# Mutations at the interface of a minibinder and a MIP18 family-like domain

The target is a MIP18 family-like domain-containing protein from Acidobacteriota.

Target sequence: MLTEERVWEALATVMDPEIPFSIVDLGLVYGVWVLPPDAVKVQVTLTVRGCPLIHRITDDIREAVSRHTGAKQVAVEVVWDPPWNPAMASPEVQKRMGWA

Starting binder sequence: DSKPSRAEADELVRQLREFVARYGREVGITEADLEEAVSAIRRGEYSKDRVRVIMNRYRALKQGNPGAIPLIRNQIQSFLELYRAAQ

The predicted pose of the binder on its target:
Amino acid sequence: MLTEERVWEALATVMDPEIPFSIVDLGLVYGVWVLPPDAVKVQVTLTVRGCPLIHRITDDIREAVSRHTGAKQVAVEVVWDPPWNPAMASPEVQKRMGWA
Amino acid sequence: DSKPSRAEADELVRQLREFVARYGREVGITEADLEEAVSAIRRGEYSKDRVRVIMNRYRALKQGNPGAIPLIRNQIQSFLELYRAAQ
């Protein structure tokens, strides 16, 4: 069944291509909306604005959400406001990256 | 992938009450809205990752990162929608 819970589970499997943690642990997921019966919108940011890997991350999100939930339409919106800050990452990420 | 424990949900509720007391007017969330969201939060039918994300954002806010304010608001509104869908 397509639920926000299952979308969050899918997003937790999506890794940043430069920082070896999930986009959930990095605090990059800004919003999740389930639009029944079969659509999802995901709002994300990135750690750097000029990231050349933006399409890889958005493709990975679409694939993970579609595979995990069966959603037929997955829209990924990349946003830059509010700007991401290392403080938004989990304490474990901050510790392992030295961002304390 | 697991669901939050009762203790984790109670701590989230405590933190969201603090948030709304301080920022609710700014973000358009009333105390009544919060109580509906709290009802959904206490049912525990969501990913534990959501608790962790919100708590990380509230920690960032207390450390002087106001960009977390709209992100926390969005999570409260998500729980409001969950509550209202269950009515």
């Amino acid at each position: 069944m397509l639920t926000e819970e299952r979308v969050w589970e899918a997003l937790a499997t999506v890794m940043d291509p430069e920082i070896p943690f999930s986009i959930v642990d990095l605090g990059l997921v800004y919003g999740v909306w389930v639009l029944p019966p079969d659509a999802v919108k995901v709002q994300v940011t990135l750690t750097v604005r000029g990231c050349p890997l933006i399409h890889r991350i958005t493709d990975d999100i679409r694939e993970a959400v579609s595979r995990h939930t069966g959603a037929k339409q997955v829209a990924v919106e990349v946003v830059w406001d509010p700007p991401w800050n290392p403080a938004m990452a989990s304490p474990e990420v901050q510790k392992r990256m030295g961002w304390a | 992938d697991s669901k939050p424990s009762r203790a984790e949900a109670d701590e989230l509720v405590r933190q969201l009450r603090e948030f709304v007391a301080r920022y609710g007017r700014e973000v358009g969330i009333t105390e009544a809205d919060l109580e509906e969201a709290v009802s959904a939060i206490r049912r525990g039918e969501y990913s534990k990752d959501r608790v962790r994300v919100i708590m990380n954002r509230y920690r960032a806010l207390k450390q002087g990162n106001p960009g977390a304010i709209p992100l926390i608001r969005n999570q409260i509104q998500s729980f409001l929608e969950l509550y209202r869908a269950a009515q």

All structures and binding outcomes here are computational predictions, not measurements.

## Helix 3 and its surroundings

The first candidate, S47T/V53D, changes binder loop residue S47, which grazes target E5 and W8, and helix 3 residue V53, which grazes target W8 and V24. It is predicted to bind far less strongly than its parent, the starting design. No reliable complex is obtained. A charge beside nonpolar side chains may be costly, but the mutations are not tested separately.

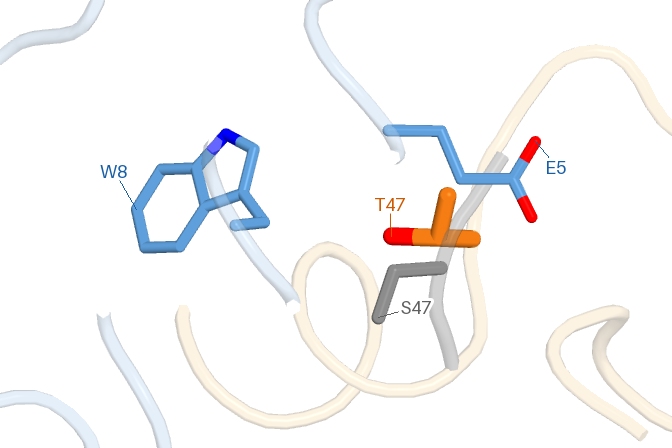
S47T, overlaid on the parent's pose near target E5 and W8, with the old side chain gray, the new one orange and target residues blue. Here and below, any dashes link polar atoms that lie close in one sampled model; only those that persist from model to model count as bonds in the text.

S47Y/G67F puts aromatic rings at the same loop position and at G67 in helix 4, which lightly touches target P82 and M88. Predicted affinity sinks far below the parent's. The binder cannot be placed with confidence, and either ring might be too bulky for its site.

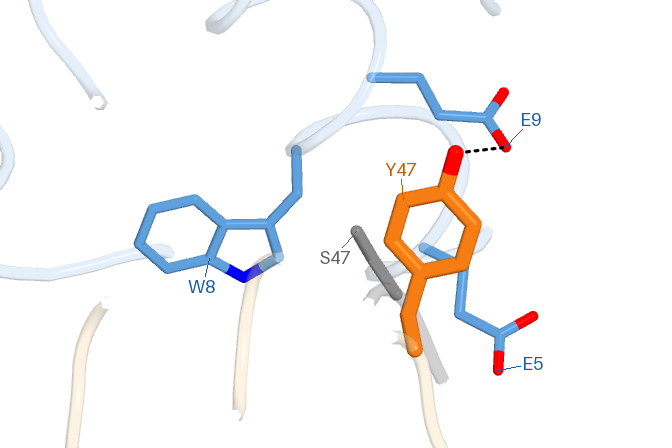
S47Y beside target E5, W8 and E9.

N65G removes a loop side chain that hydrogen-bonds to target N85. This mutation would seem to leave computed affinity much lower. No dependable binding mode remains, plausibly because the bond is lost or because glycine loosens the loop.

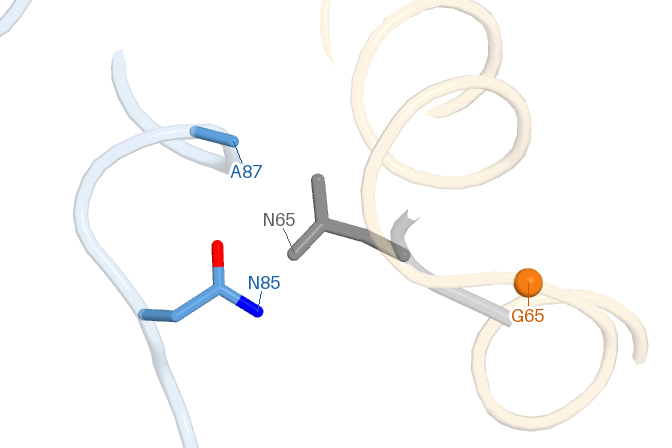
N65G beside target N85 and A87.

A60G/L71F alters A60 in helix 3, which rests on target A87, and L71 in helix 4, which sits against target Y30, P82 and M88. For predicted binding, the pair is strongly detrimental. The complex is too uncertain to interpret, although glycine generally destabilizes helices and phenylalanine may not fit a space suited to leucine.

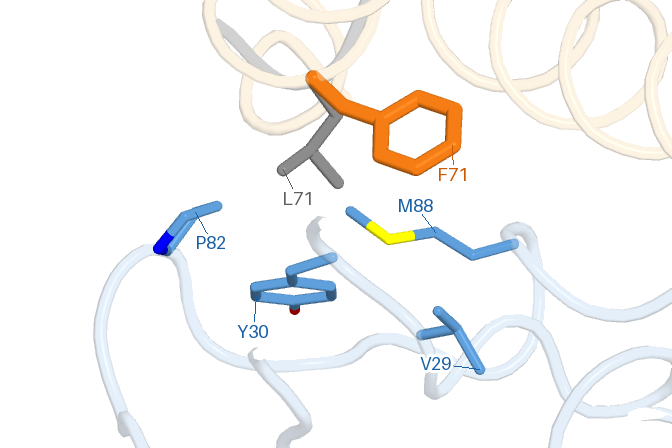
L71F, overlaid on the parent's pose, among target V29, Y30, P82 and M88.

D49M/Q63Y replaces two helix 3 residues: D49 contacts target V24, and Q63 brushes target A87. With both mutations in place, the binder is expected to underperform the parent by a wide margin. Both add nonpolar surface, but without a credible pose the cause remains open.

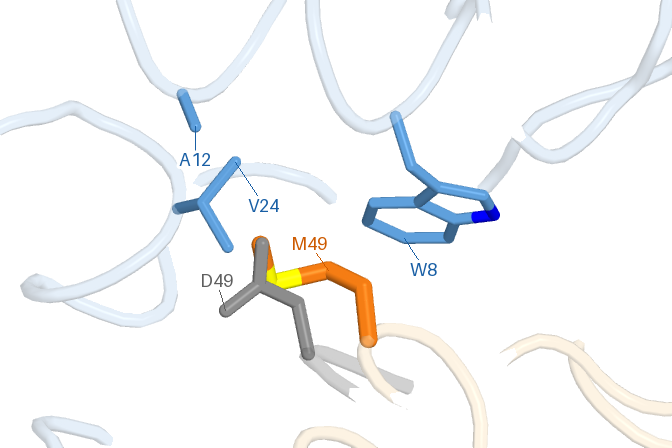
D49M near target W8, A12 and V24.

A68W enlarges a helix 4 residue that just reaches target M88. The candidate is modelled as binding far less strongly than the parent. Its placement is unreliable, perhaps because an indole ring needs much more room than alanine's methyl group.

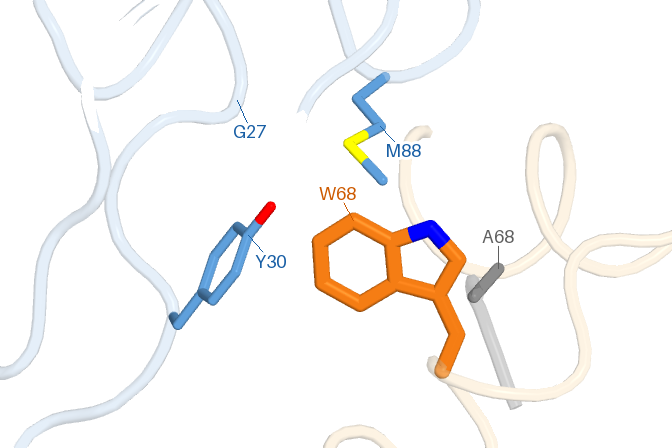
A68W near target G27, Y30 and M88.

K3L/D49E changes loop residue K3, marginally in contact with target E5, and lengthens the acid lying against target V24. Computed affinity falls far below that of the parent, which is still the starting design. L3 makes no lasting contact, while E49 lies against target W8. Binder R50 leaves W8 and leans on target E4, binder L82 meets target E4 and V34, and binder A60 loses target A87. The longer acid may displace R50, though losing lysine's charge near target E5 could also matter.

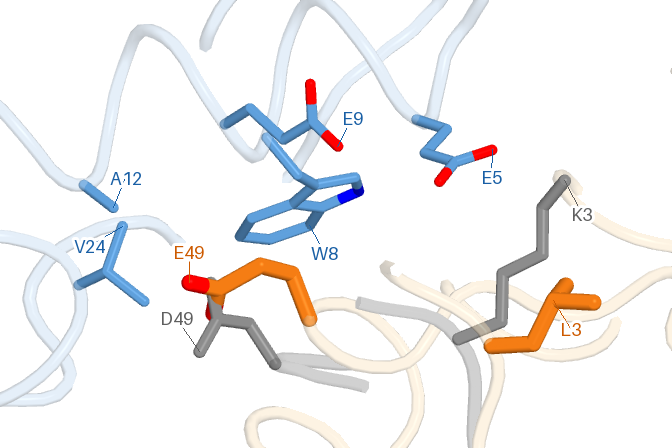
D49E and K3L with target E5, W8, E9, A12 and V24.

## The end of helix 4

D1S/L82N changes the binder's first residue and a leucine late in helix 4, neither in steady contact with the target. The pair appears to leave predicted affinity higher, and this candidate becomes the parent. S1 stays free, whereas N82 hydrogen-bonds to target E4 and the backbone of V32 and V34, and lies against W33 and V34.

Elsewhere, binder D49 gains target W8, binder R57 bonds to the backbone of target G27, and binder S78 trades its bond to target E4 for contact with W33. An amide both donates and accepts hydrogen bonds, which suits exposed strand backbone. That is a plausible explanation, though L82N is never tested alone.

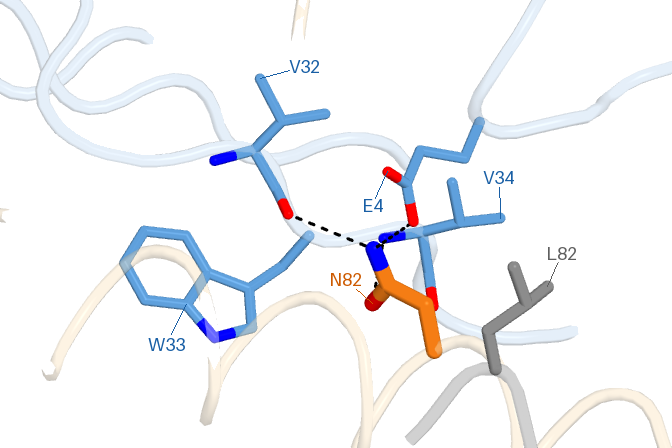
L82N, with the previous binder overlaid on the new pose, beside target E4, V32, W33 and V34.

## The patch around target P82 and M88

A68T/F79L changes two helix 4 residues that skim target M88 and E4, respectively. For modelled binding it is detrimental, and the parent is kept. T68 settles on target M88, but L79 has no stable contact, binder P70 loses target P82, and binder N82 loses its packing against target W33 and V34. Either mutation may shift the helix enough to disturb both its ends.

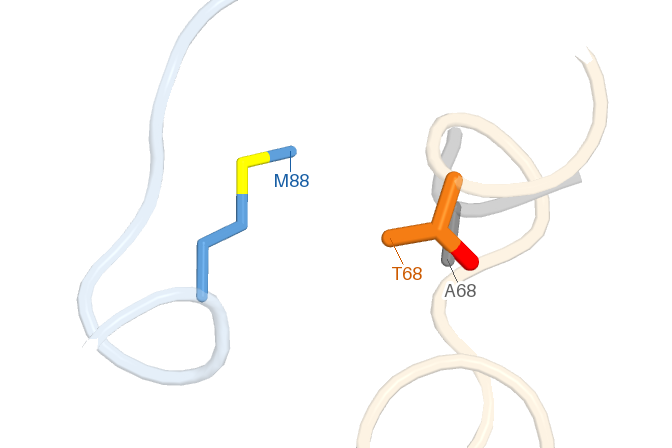
A68T beside target M88.

G67F/P70M replaces the glycine near target P82 and M88 and the helix 4 proline resting on P82. So modified, the binder is predicted to fall far short of the parent. F67 reaches target P82 and P83, but M70 finds no steady partner and binder R57 loses its bond to target G27. Both candidates containing G67F fare badly, which suggests limited room there without isolating the cause.

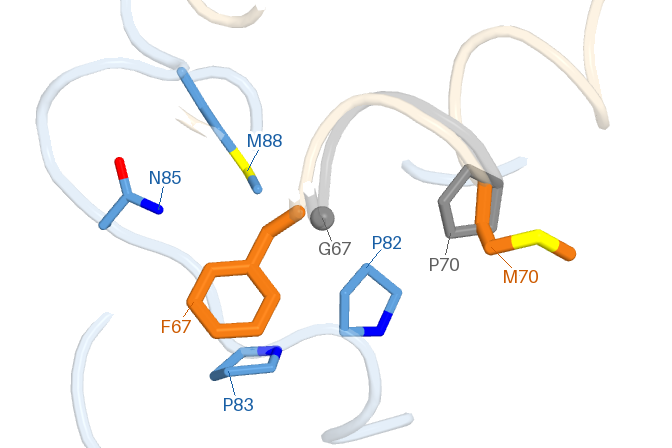
G67F and P70M with target P82, P83, N85 and M88.

A60F enlarges the helix 3 alanine on target A87. In the prediction, this candidate binds much less strongly than the parent. F60 spreads over target N85, A87 and M88, and binder N56 leaves target S90 to bond with the backbone of M88 and A89. Binder S47 and D49 both lose target W8. The ring may tilt helix 3, gaining local contacts at the expense of distant ones.

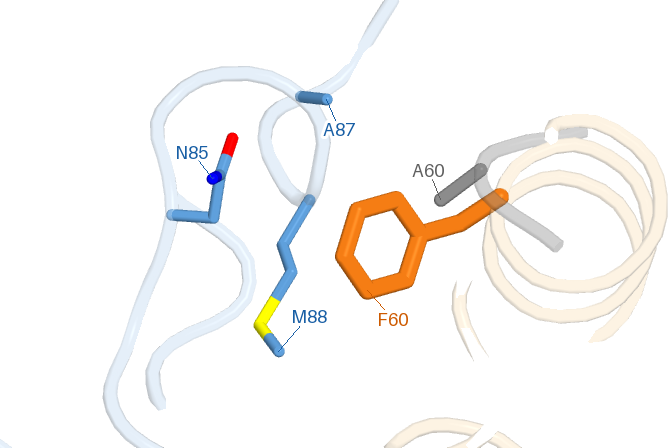
A60F with target N85, A87 and M88.

## Helix 4 along the target's strands

A85L changes a residue near the binder's C-terminus that grazes target P36. Expected affinity drops below the parent's. L85 still only grazes P36, while binder N82 loses its bond to target V32 and binder S47 loses target W8. Although binder R50 gains packing against target E4, the extra bulk seems to disturb the nearby hydrogen bonding for little return.

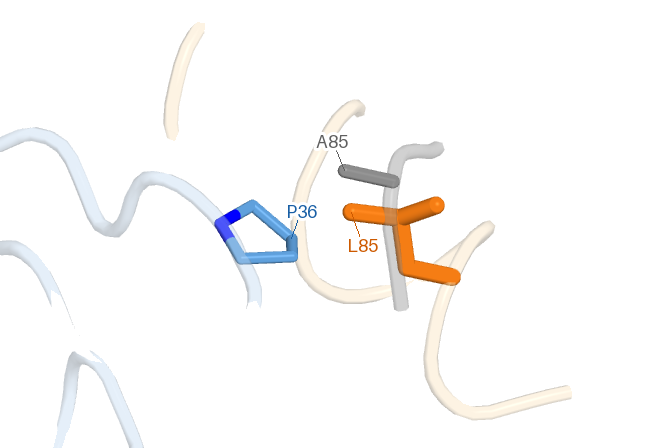
A85L beside target P36.

R50K/Q75Y alters R50 in helix 3, which forms a salt bridge with target E4, and Q75 in helix 4; both lie against target W8. The pair seems to leave computed affinity about where it was, and is not carried forward. K50 keeps the salt bridge and W8 contact, and Y75 touches target W8 and Y30 and bonds to the V29 backbone. Binder R57 and S78 gain bonds to the target backbone, while binder S47, P70 and N82 lose contacts, so the changes may cancel.

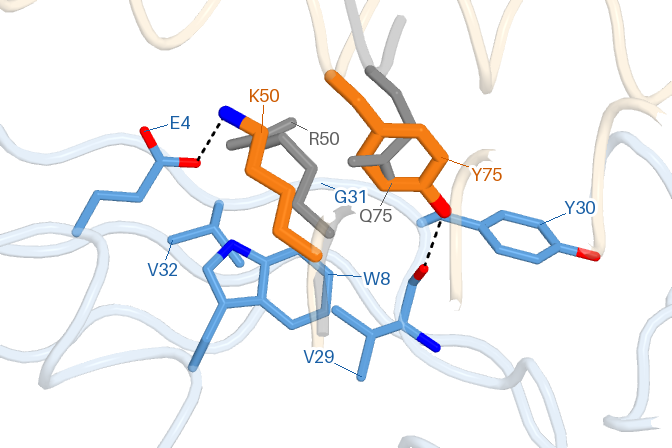
Q75Y and R50K with target E4, W8, V29, Y30, G31 and V32.

N74I replaces a polar helix 4 residue that scarcely reaches target Y30 and Q43. For predicted binding it is beneficial, and it joins D1S/L82N in the parent. I74 lies against target W33, binder Q75 and S78 bond to the backbone of target Y30 and V32, respectively, and binder F79 meets target E4. A nonpolar side chain on the indole probably seats the helix better along the strand.

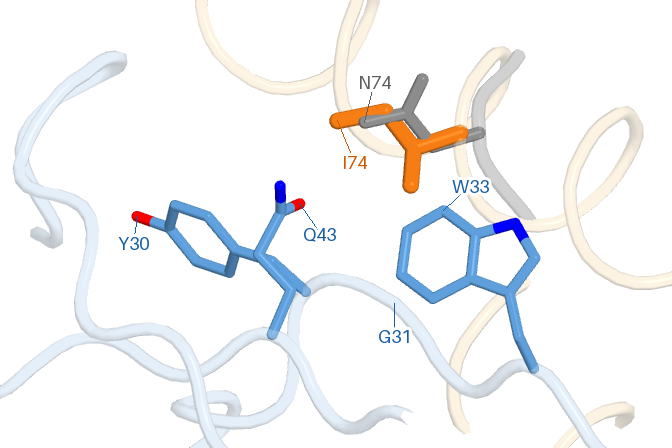
N74I with target Y30, G31, W33 and Q43.

## Helix 3 and its flanking loops

Y46M/R57N changes loop residue Y46, which brushes target E4, and helix 3 residue R57, which now hydrogen-bonds to the backbone of target G27, V29 and M88. With both mutations, the binder is predicted to outbind the parent, and replaces it. Neither new residue holds a steady contact, binder Q75 loses target W8, and binder S78 loses its bond to target V32. The contacts do not explain this result.

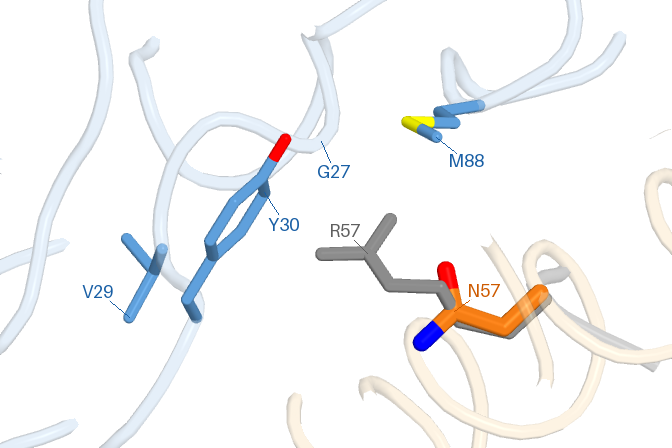
R57N with target G27, V29, Y30 and M88.

N65Q lengthens the loop amide bonded to target N85. The candidate is modelled as binding about as strongly as the parent, which is retained. Q65 keeps the bond and also rests against target N85 and A87. Together with N65G, this suggests that having an amide matters more than its exact reach.

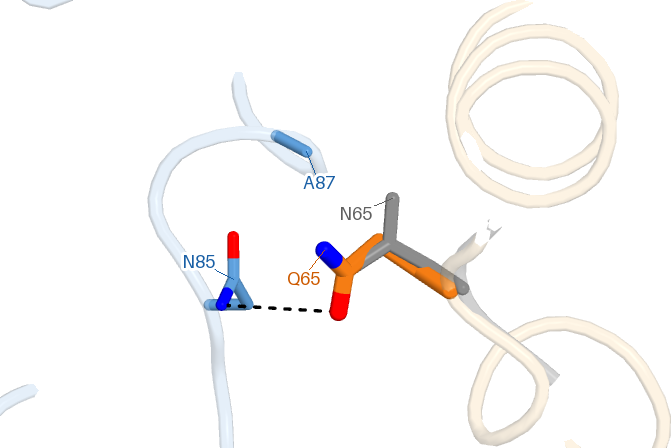
N65Q beside target N85 and A87.

## The interface as a whole

The best design carries D1S/Y46M/R57N/N74I/L82N. Its interface is modelled with confidence, and its predicted binding is far better than the starting design's.

Final binder sequence: SSKPSRAEADELVRQLREFVARYGREVGITEADLEEAVSAIRRGEMSKDRVRVIMNNYRALKQGNPGAIPLIRIQIQSFLENYRAAQ

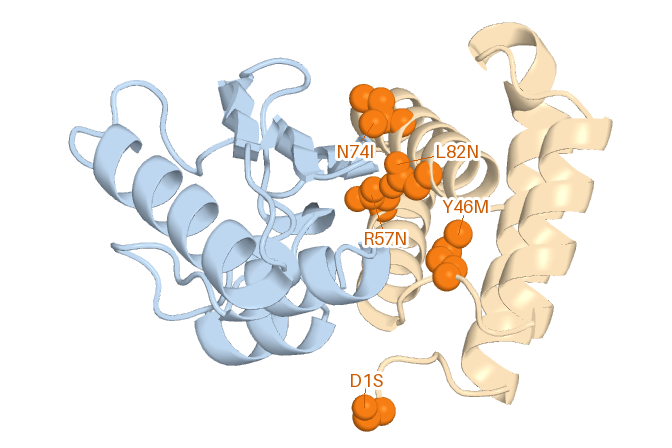
The final complex, with the target pale blue, the binder pale orange and side chains that differ from the start as orange spheres.

The predictions favor a binder whose helix 4 follows the target's Y30–V34 strand, with an amide at position 82 bonding to the backbone and a nonpolar residue at 74 against target W33. Binder Q75 adds backbone bonds, and L71 covers target Y30, P82 and M88. On helix 3, a positive residue at 50 pairs with target E4 and joins binder S47, D49 and V53 around target W8. Either amide serves at 65, facing target N85, and arginine at 57 appears dispensable, at least alongside Y46M.

The predictions also favor keeping alanine at binder positions 60, 68 and 85 over the larger residues tried, and avoiding glycine at 65. Evidence from paired mutations argues more tentatively against a ring at 67, a charge at 53, and replacing S47, D49 or L71. Added local contact is not enough when the binder loses its hold elsewhere.